# Substitutions in a minibinder against a winged helix-turn-helix regulator

The target is a winged helix-turn-helix transcriptional regulator from Actinomycetes, possibly a single domain of the full protein. The site combines a helical surface running from Glu74 to Val85, the nearby Arg62, Phe63 and Asp64, and strand residues including Gln92, Arg101, Arg103, Leu104 and Tyr106. The binder has 64 residues and faces this site mainly with its third helix.

Target sequence: MTSETIGANAADSRVLTRVGDFVPRDAWATAGVRCSIEKALDVVGTRSAMVLMREAFSGSRRFDQLVLRTGLSEPVAAKRLKQLVADGLFVQQAYRDSGTRTRLEYVLTERGRALFPVMAALMQWGDELGDGRGAMQLFHADCGEPVTSVLRCAAGHEVTLSETCARQDLPDDQG

Starting binder: MSDYNLTPEERAKARRALAEYFGNSEAIKAIKAELQSRGVDDDAFGFILYEAVDELDDDDDDDR

Folding the sequences together gives this model.
Amino acid sequence: MTSETIGANAADSRVLTRVGDFVPRDAWATAGVRCSIEKALDVVGTRSAMVLMREAFSGSRRFDQLVLRTGLSEPVAAKRLKQLVADGLFVQQAYRDSGTRTRLEYVLTERGRALFPVMAALMQWGDELGDGRGAMQLFHADCGEPVTSVLRCAAGHEVTLSETCARQDLPDDQG
Amino acid sequence: MSDYNLTPEERAKARRALAEYFGNSEAIKAIKAELQSRGVDDDAFGFILYEAVDELDDDDDDDR
């Protein structure tokens, strides 16, 4: 890392290194850019959204199952499910049970399933906050070993926080 | 329609009542009990409640 390209040298290896100029948040709005973390939290930034997603990954599809297994009140579950459908994480799907009744299920979309790595990382970090134990264990179906969340660069290296650099990439610079 | 045992008018009335009392847990419970007496099961109730969300004026979210 060269001191010439960084406005403020990183004196603390416990943080990532900023490279190049970082503009104030007001300039983001002028460039029409929203923070990707904020975009994600608009969708899953509530406890109810994340516990519903957790149960959906576990195979719960019916409203009564989702309510029972999350412990949410029925109004909260209904409201959140509608928001998650509107955000494209679920679709409602008709099915018939053994009788002639038509019922509805909430089925994860590809976008919804793509949240799984985020949920797994959150679970791993959450297990470490308490006494280190969680109720749910994730393991690889073939080899049986625990699933862990890691960061890798595009060349396949595992990277730590102190090995990570960030720069701003705003549209008025890149088009 | 036979899955709900409700006419379209009855279902619309239930949806409006659920929206009106959406933040009142005792009222929701009472409405649910009434619908269950007519053969509306938990999943069907959930769908009617889901539809009622579109009629809410809700700027307060109780997130658990």

All structures and binding effects here are computed, and only experiments could confirm them. Each design is compared with the parent sequence, the best one up to that point.

## Arg64→Ala

The binder's C-terminal Arg64 only grazes the target's Arg47, Ser48 and Leu72. Trimming it to alanine is predicted to be neutral, and the parent sequence stays. Ala64 makes no lasting contact, so the arginine probably contributes little.

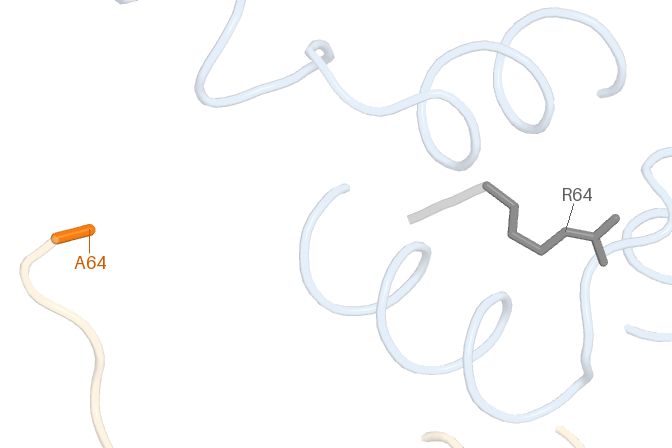
Arg64→Ala, with the old binder overlaid on the new pose and no target residue near enough to draw; close-ups show old side chains in gray, new ones in orange and target residues in blue. These views use one predicted model apiece and draw its polar contacts as dashes; the text follows the consensus of the predictions, so the two can differ.

## Asp42→Glu + Gly46→Ser

In helix 3, binder Asp42 sits near the like charges of target Asp64 and Glu74, while Gly46 brushes target Phe63 and Ala78. The pair ranks lower and is dropped. The design cannot be placed reliably on the target. Serine may crowd a close approach, or the longer acid may add repulsion.

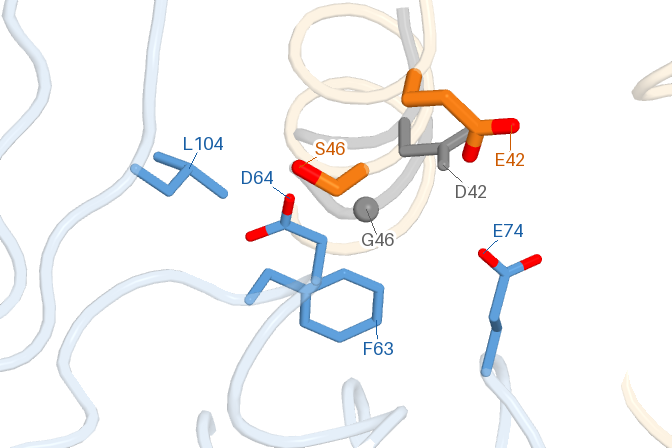
Asp42→Glu + Gly46→Ser, with target Phe63, Asp64, Glu74 and Leu104.

## Asp3→Tyr

Asp3, in the binder's N-terminal loop, rests against target Arg101. Tyrosine leaves the ranking essentially unchanged and is not kept. The ring finds no stable partner, which suggests that the original contact is peripheral.

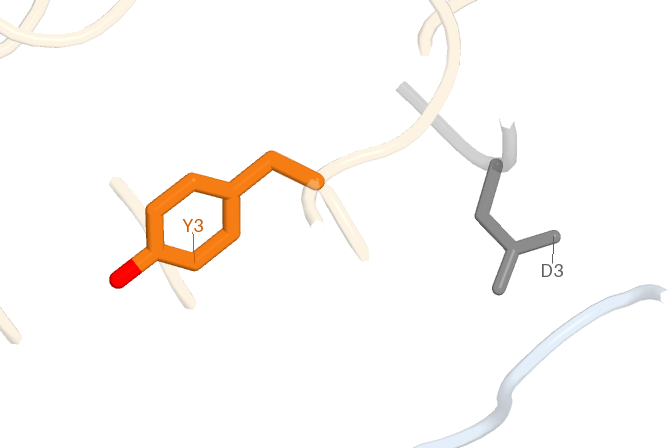
Asp3→Tyr, with the old binder overlaid on the new pose and no target residue within drawing range.

## Lys32→Glu + Leu49→Asp

Lys32, in the binder's helix 2, forms a salt bridge with target Glu74, and Leu49 in helix 3 covers target Glu74, Pro75 and Ala78. This design underperforms badly in silico and is discarded. Its binding mode is uncertain. Both substitutions would bring negative charge toward Glu74, and one also removes a hydrophobic contact, so either could be responsible.

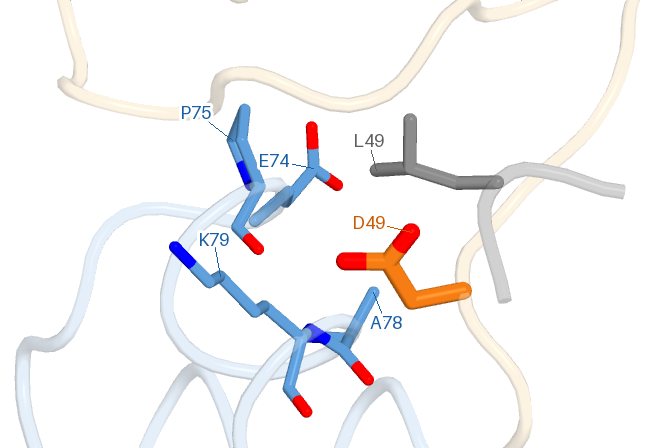
Leu49→Asp, overlaid on the earlier pose, with target Glu74, Pro75, Ala78 and Lys79.

## Phe45→Leu

The binder's Phe45, in helix 3, lies against target Glu74. Leucine is predicted to be strongly deleterious, so phenylalanine stays. No dependable complex emerges. That modest contact hardly explains so large a loss; the ring may also support the binder's own fold.

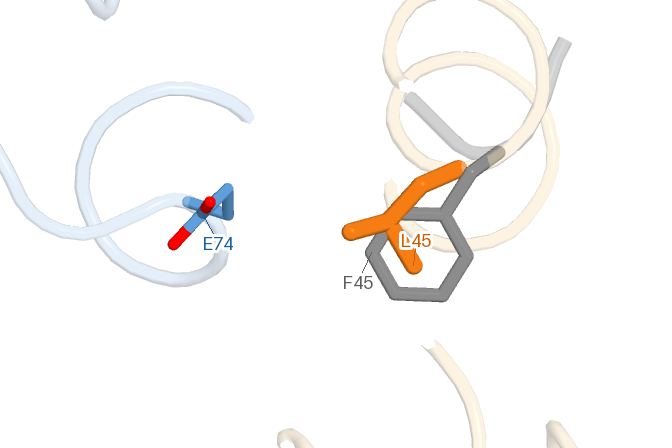
Phe45→Leu, beside target Glu74.

## Asp54→Gly

Further along helix 3, binder Asp54 forms a salt bridge with target Lys82. The glycine design ranks about level with the parent sequence, which is retained. Gly54 only skims the lysine, so the bridge appears dispensable, as ion pairs exposed to water often are.

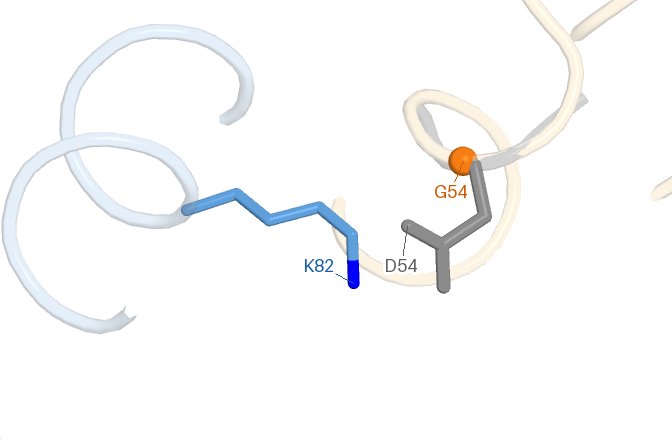
Asp54→Gly, beside target Lys82.

## Phe22→Leu + Tyr50→Leu

The binder's loop residue Phe22 touches target Pro75, while Tyr50 in helix 3 nestles among target Leu81, Lys82, Val85, Gln92 and Tyr106. Replacing both with leucine is expected to hurt greatly, and neither is adopted. The model finds no convincing arrangement. Two aromatic surfaces vanish together, so this design alone cannot apportion the loss.

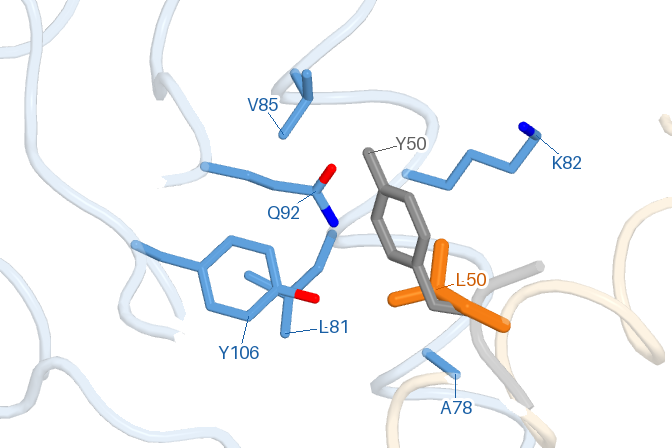
Tyr50→Leu from the double substitution, with target Ala78, Leu81, Lys82, Val85, Gln92 and Tyr106.

## Tyr50→Leu

Here binder Phe22 is left intact, and only Tyr50 changes, in its niche between the target's helix and strands. The design ranks far lower and is set aside. Again the placement is unreliable, so this substitution suffices for a large loss. Leucine is hydrophobic, but probably too short to span the surface from target Lys82 to Gln92 and Tyr106.

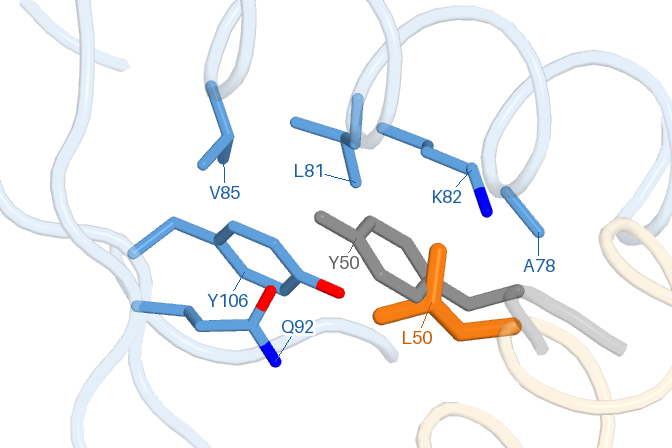
Tyr50→Leu alone, with target Leu81, Lys82, Val85, Gln92 and Tyr106.

## Phe47→Glu + Arg64→Glu

Binder Phe47, in helix 3, leans on target Gln92 and Leu104, and the terminal Arg64 makes only glancing contacts around target Arg47. The design outperforms the parent sequence in silico, and both substitutions are carried forward.

Glu47 still touches target Leu104 and now hydrogen-bonds to its backbone, while Glu64 forms a salt bridge with target Arg47. One acid thus satisfies a main-chain group, and the other turns a like-charge pairing into an attraction. Both are plausible gains, but neither is tested alone.

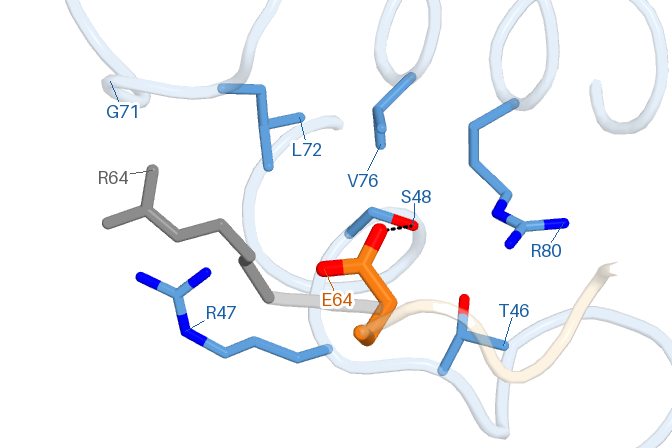
Arg64→Glu, with target Thr46, Arg47, Ser48, Leu72 and Arg80.

## Asp43→Lys + Leu49→Tyr

Early in helix 3, binder Asp43 forms salt bridges with target Arg62 and Arg103 and hydrogen-bonds to the backbone of Phe63 and Asp64, close to the latter's negative charge. Leu49 covers target Glu74, Pro75 and Ala78. The combination is predicted to be highly deleterious and is rejected. No trustworthy pose remains. Lysine cannot accept hydrogen bonds and would face arginines, while tyrosine may be too bulky for the leucine's place.

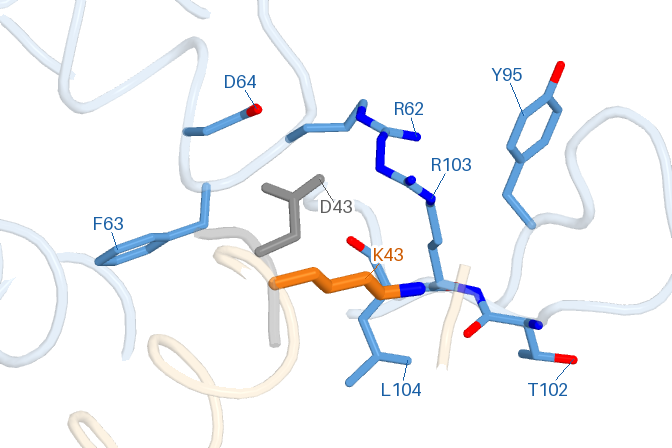
Asp43→Lys, overlaid on the earlier pose, with target Arg62, Phe63, Asp64 and Arg103.

## Phe45→His + Glu64→Thr

Binder Phe45 rests on target Glu74, and the recently introduced Glu64 pairs with target Arg47. This design falls far down the ranking, so both residues stay. His45 gains a hydrogen bond to Glu74, while Thr64 has no persistent contact. The lost salt bridge may matter, but the earlier leucine result suggests that giving up phenylalanine could also be costly, even with a hydrogen bond in return.

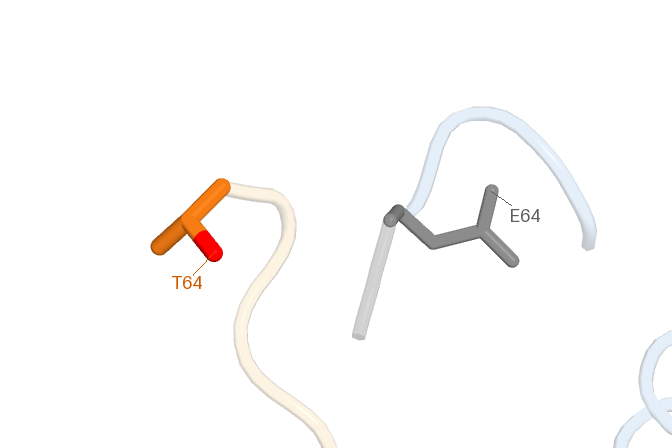
Glu64→Thr, with the old binder overlaid on the new pose and no target residue close enough to show.

## Tyr50→Ala + Asp58→Asn

Binder Tyr50 contacts target Leu81, Lys82, Gln92 and Tyr106, whereas Asp58 in the tail has no regular partner. The pair underperforms by a wide margin in silico and is not retained. The complex is poorly defined. Removing the ring is the likelier cause, given the result with leucine, though Asn58 is not tested separately.

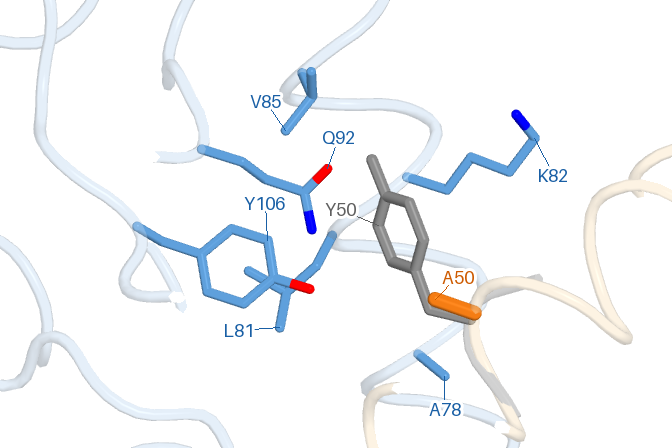
Tyr50→Ala, with target Leu81, Lys82, Val85, Gln92 and Tyr106.

## Phe22→Gln + Leu49→Phe

The binder's Phe22 lies over target Pro75 and Lys79, and Leu49 shares Pro75 while also touching Glu74 and Ala78. These substitutions are expected to hurt severely, and the parent sequence stands. The binder has no well-supported placement. Glutamine may cover the proline poorly, or a ring at position 49 may overfill a snug space.

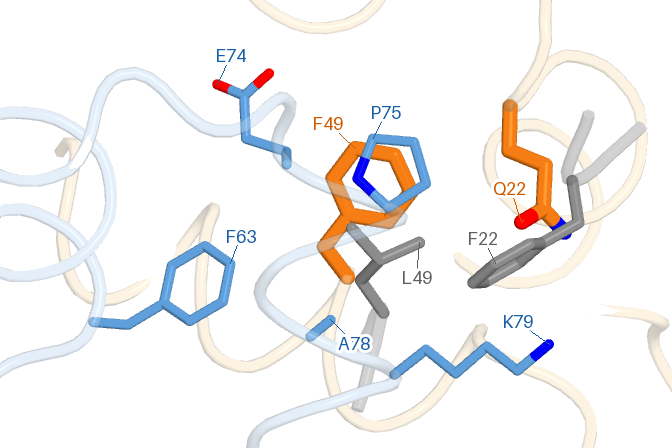
Phe22→Gln + Leu49→Phe, with target Phe63, Glu74, Pro75, Ala78 and Lys79.

## Tyr50→Met

Binder Tyr50, which reaches from target Leu81 and Lys82 to Gln92 and Tyr106, now becomes a long, flexible side chain. Methionine ranks lower, though less drastically than leucine did, and is not kept. It preserves contact with Leu81, Lys82 and Tyr106 and adds Ala78, but loses Gln92. Its length probably recovers part of the fit without matching a broad, flat ring.

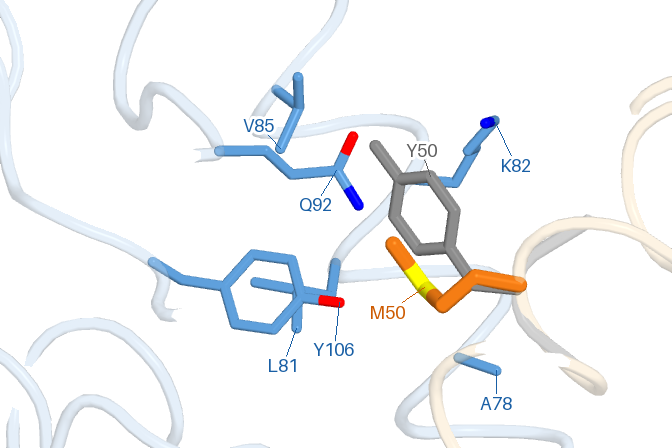
Tyr50→Met, with target Ala78, Leu81, Lys82, Gln92 and Tyr106.

## Asp43→Asn

Binder Asp43 has mixed surroundings: salt bridges to target Arg62 and Arg103, hydrogen bonds to the backbone of Phe63 and Asp64, and the like charge of Asp64 nearby. Asparagine is predicted to be strongly beneficial, and this design becomes the parent sequence.

Asn43 keeps the backbone hydrogen bonds and adds one to Asp64 itself, although the salt bridges disappear. The amide has nearly the same shape as the acid but can donate as well as accept. Converting repulsion from Asp64 into a hydrogen bond apparently outweighs the lost ion pairs.

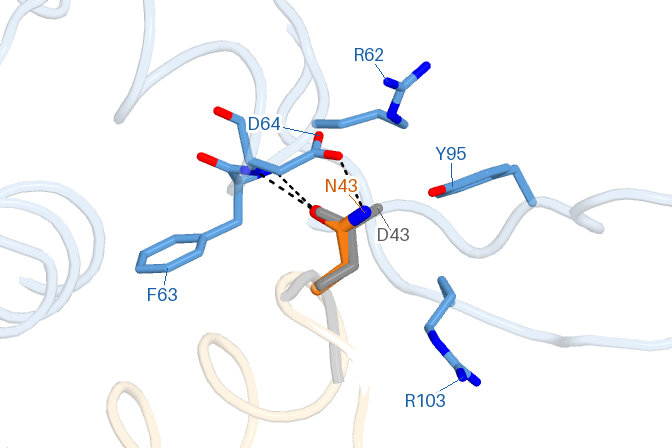
Asp43→Asn, with target Arg62, Phe63, Asp64, Tyr95 and Arg103.

## Asn43→Tyr + Asp63→Asn

Binder Asn43 is hydrogen-bonded at target Phe63 and Asp64. In the binder's tail, Asp63 hydrogen-bonds to target Ser48 and forms a salt bridge with Arg80. Changing both ranks far lower, and neither substitution survives.

Tyr43 lies against target Arg103 and Leu104, without the former hydrogen bonds, and Asn63 merely brushes target Asp42. The binder's own Asp42 is no longer near target Glu74, but any relief is evidently insufficient. Either set of lost polar contacts could explain the drop.

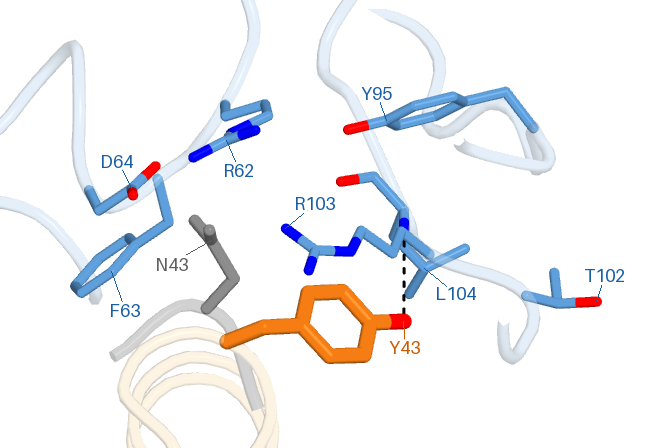
Asn43→Tyr, with target Arg62, Phe63, Asp64, Arg103 and Leu104.

## Met1→Leu + Leu56→Phe

Both binder residues sit in loops at the margins, Met1 grazing target Thr100 and Leu56 grazing target Lys79. The pair is predicted to be deleterious and is dropped. Neither new side chain holds a contact, while binder Tyr50 gains a backbone hydrogen bond with target Lys82. These small changes do not explain the loss.

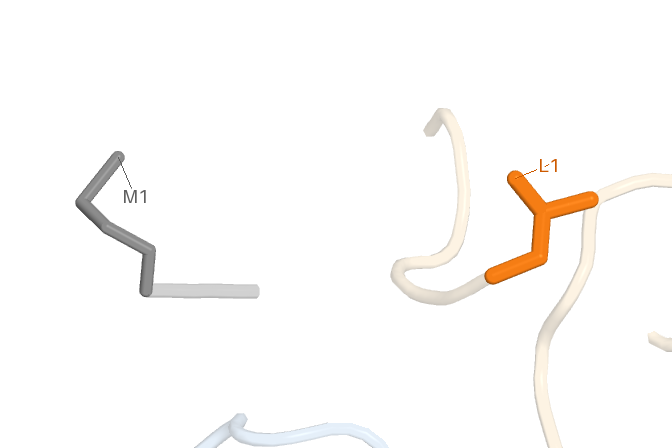
Met1→Leu, with the old binder overlaid on the new pose and no target residue near enough to appear.

## Leu49→Glu

Binder Leu49, lying over target Glu74, Pro75 and Ala78, is now substituted alone. Glutamate underperforms sharply in silico, so leucine remains. The model cannot settle on a binding mode. A carboxylate here would sit against nonpolar proline and alanine and beside another acid, which probably accounts for the penalty.

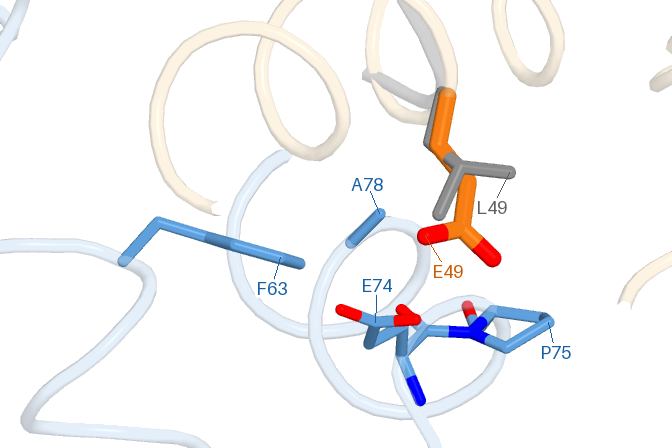
Leu49→Glu, overlaid on the earlier pose, with target Phe63, Glu74, Pro75 and Ala78.

## The final design

The best design carries Asp43→Asn + Phe47→Glu + Arg64→Glu. It ranks far higher than the starting binder, and its interface is predicted with confidence.

Final binder: MSDYNLTPEERAKARRALAEYFGNSEAIKAIKAELQSRGVDDNAFGEILYEAVDELDDDDDDDE

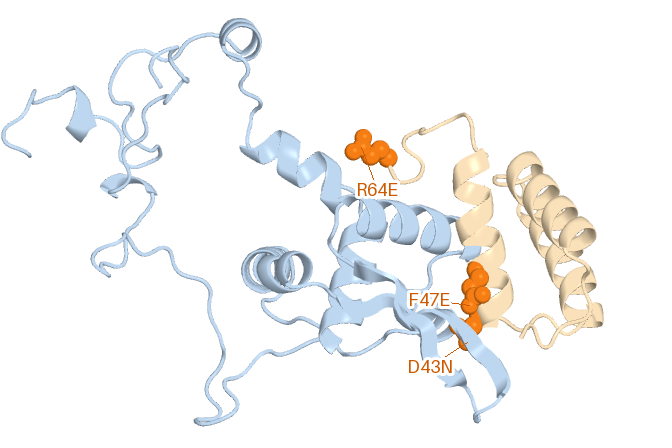
The whole final complex, with the target in pale blue, the binder in pale orange and the side chains that differ from the start as orange spheres.

## What this target wants from a binder

The predictions favor an interface carried by helix 3, with three positions supported by single substitutions. Binder Tyr50 supplies a large ring between target Leu81, Lys82, Gln92 and Tyr106. Leu49 suits the patch at target Pro75 and Ala78; glutamate is strongly disfavored there, and aspartate and aromatic rings fare as poorly, though only in combinations. Phe45, beside target Glu74, is not well replaced by leucine.

At binder position 43, they favor a compact, neutral amide that hydrogen-bonds to the target's Phe63–Asp64 segment. Glutamates at binder positions 47 and 64, facing the target's Leu104 backbone and Arg47, are favored as a pair. Binder Phe22, Lys32, Gly46 and Asp63 are prudent to keep, although their individual roles remain unresolved, while Asp3 and Asp54 look replaceable.

The changes to avoid are smaller side chains at positions 45 and 50, an acid at 49, and probably a long or bulky residue at 43. Salt bridges alone are a poor guide: in these predictions, close nonpolar fit and well-matched hydrogen bonds can matter more.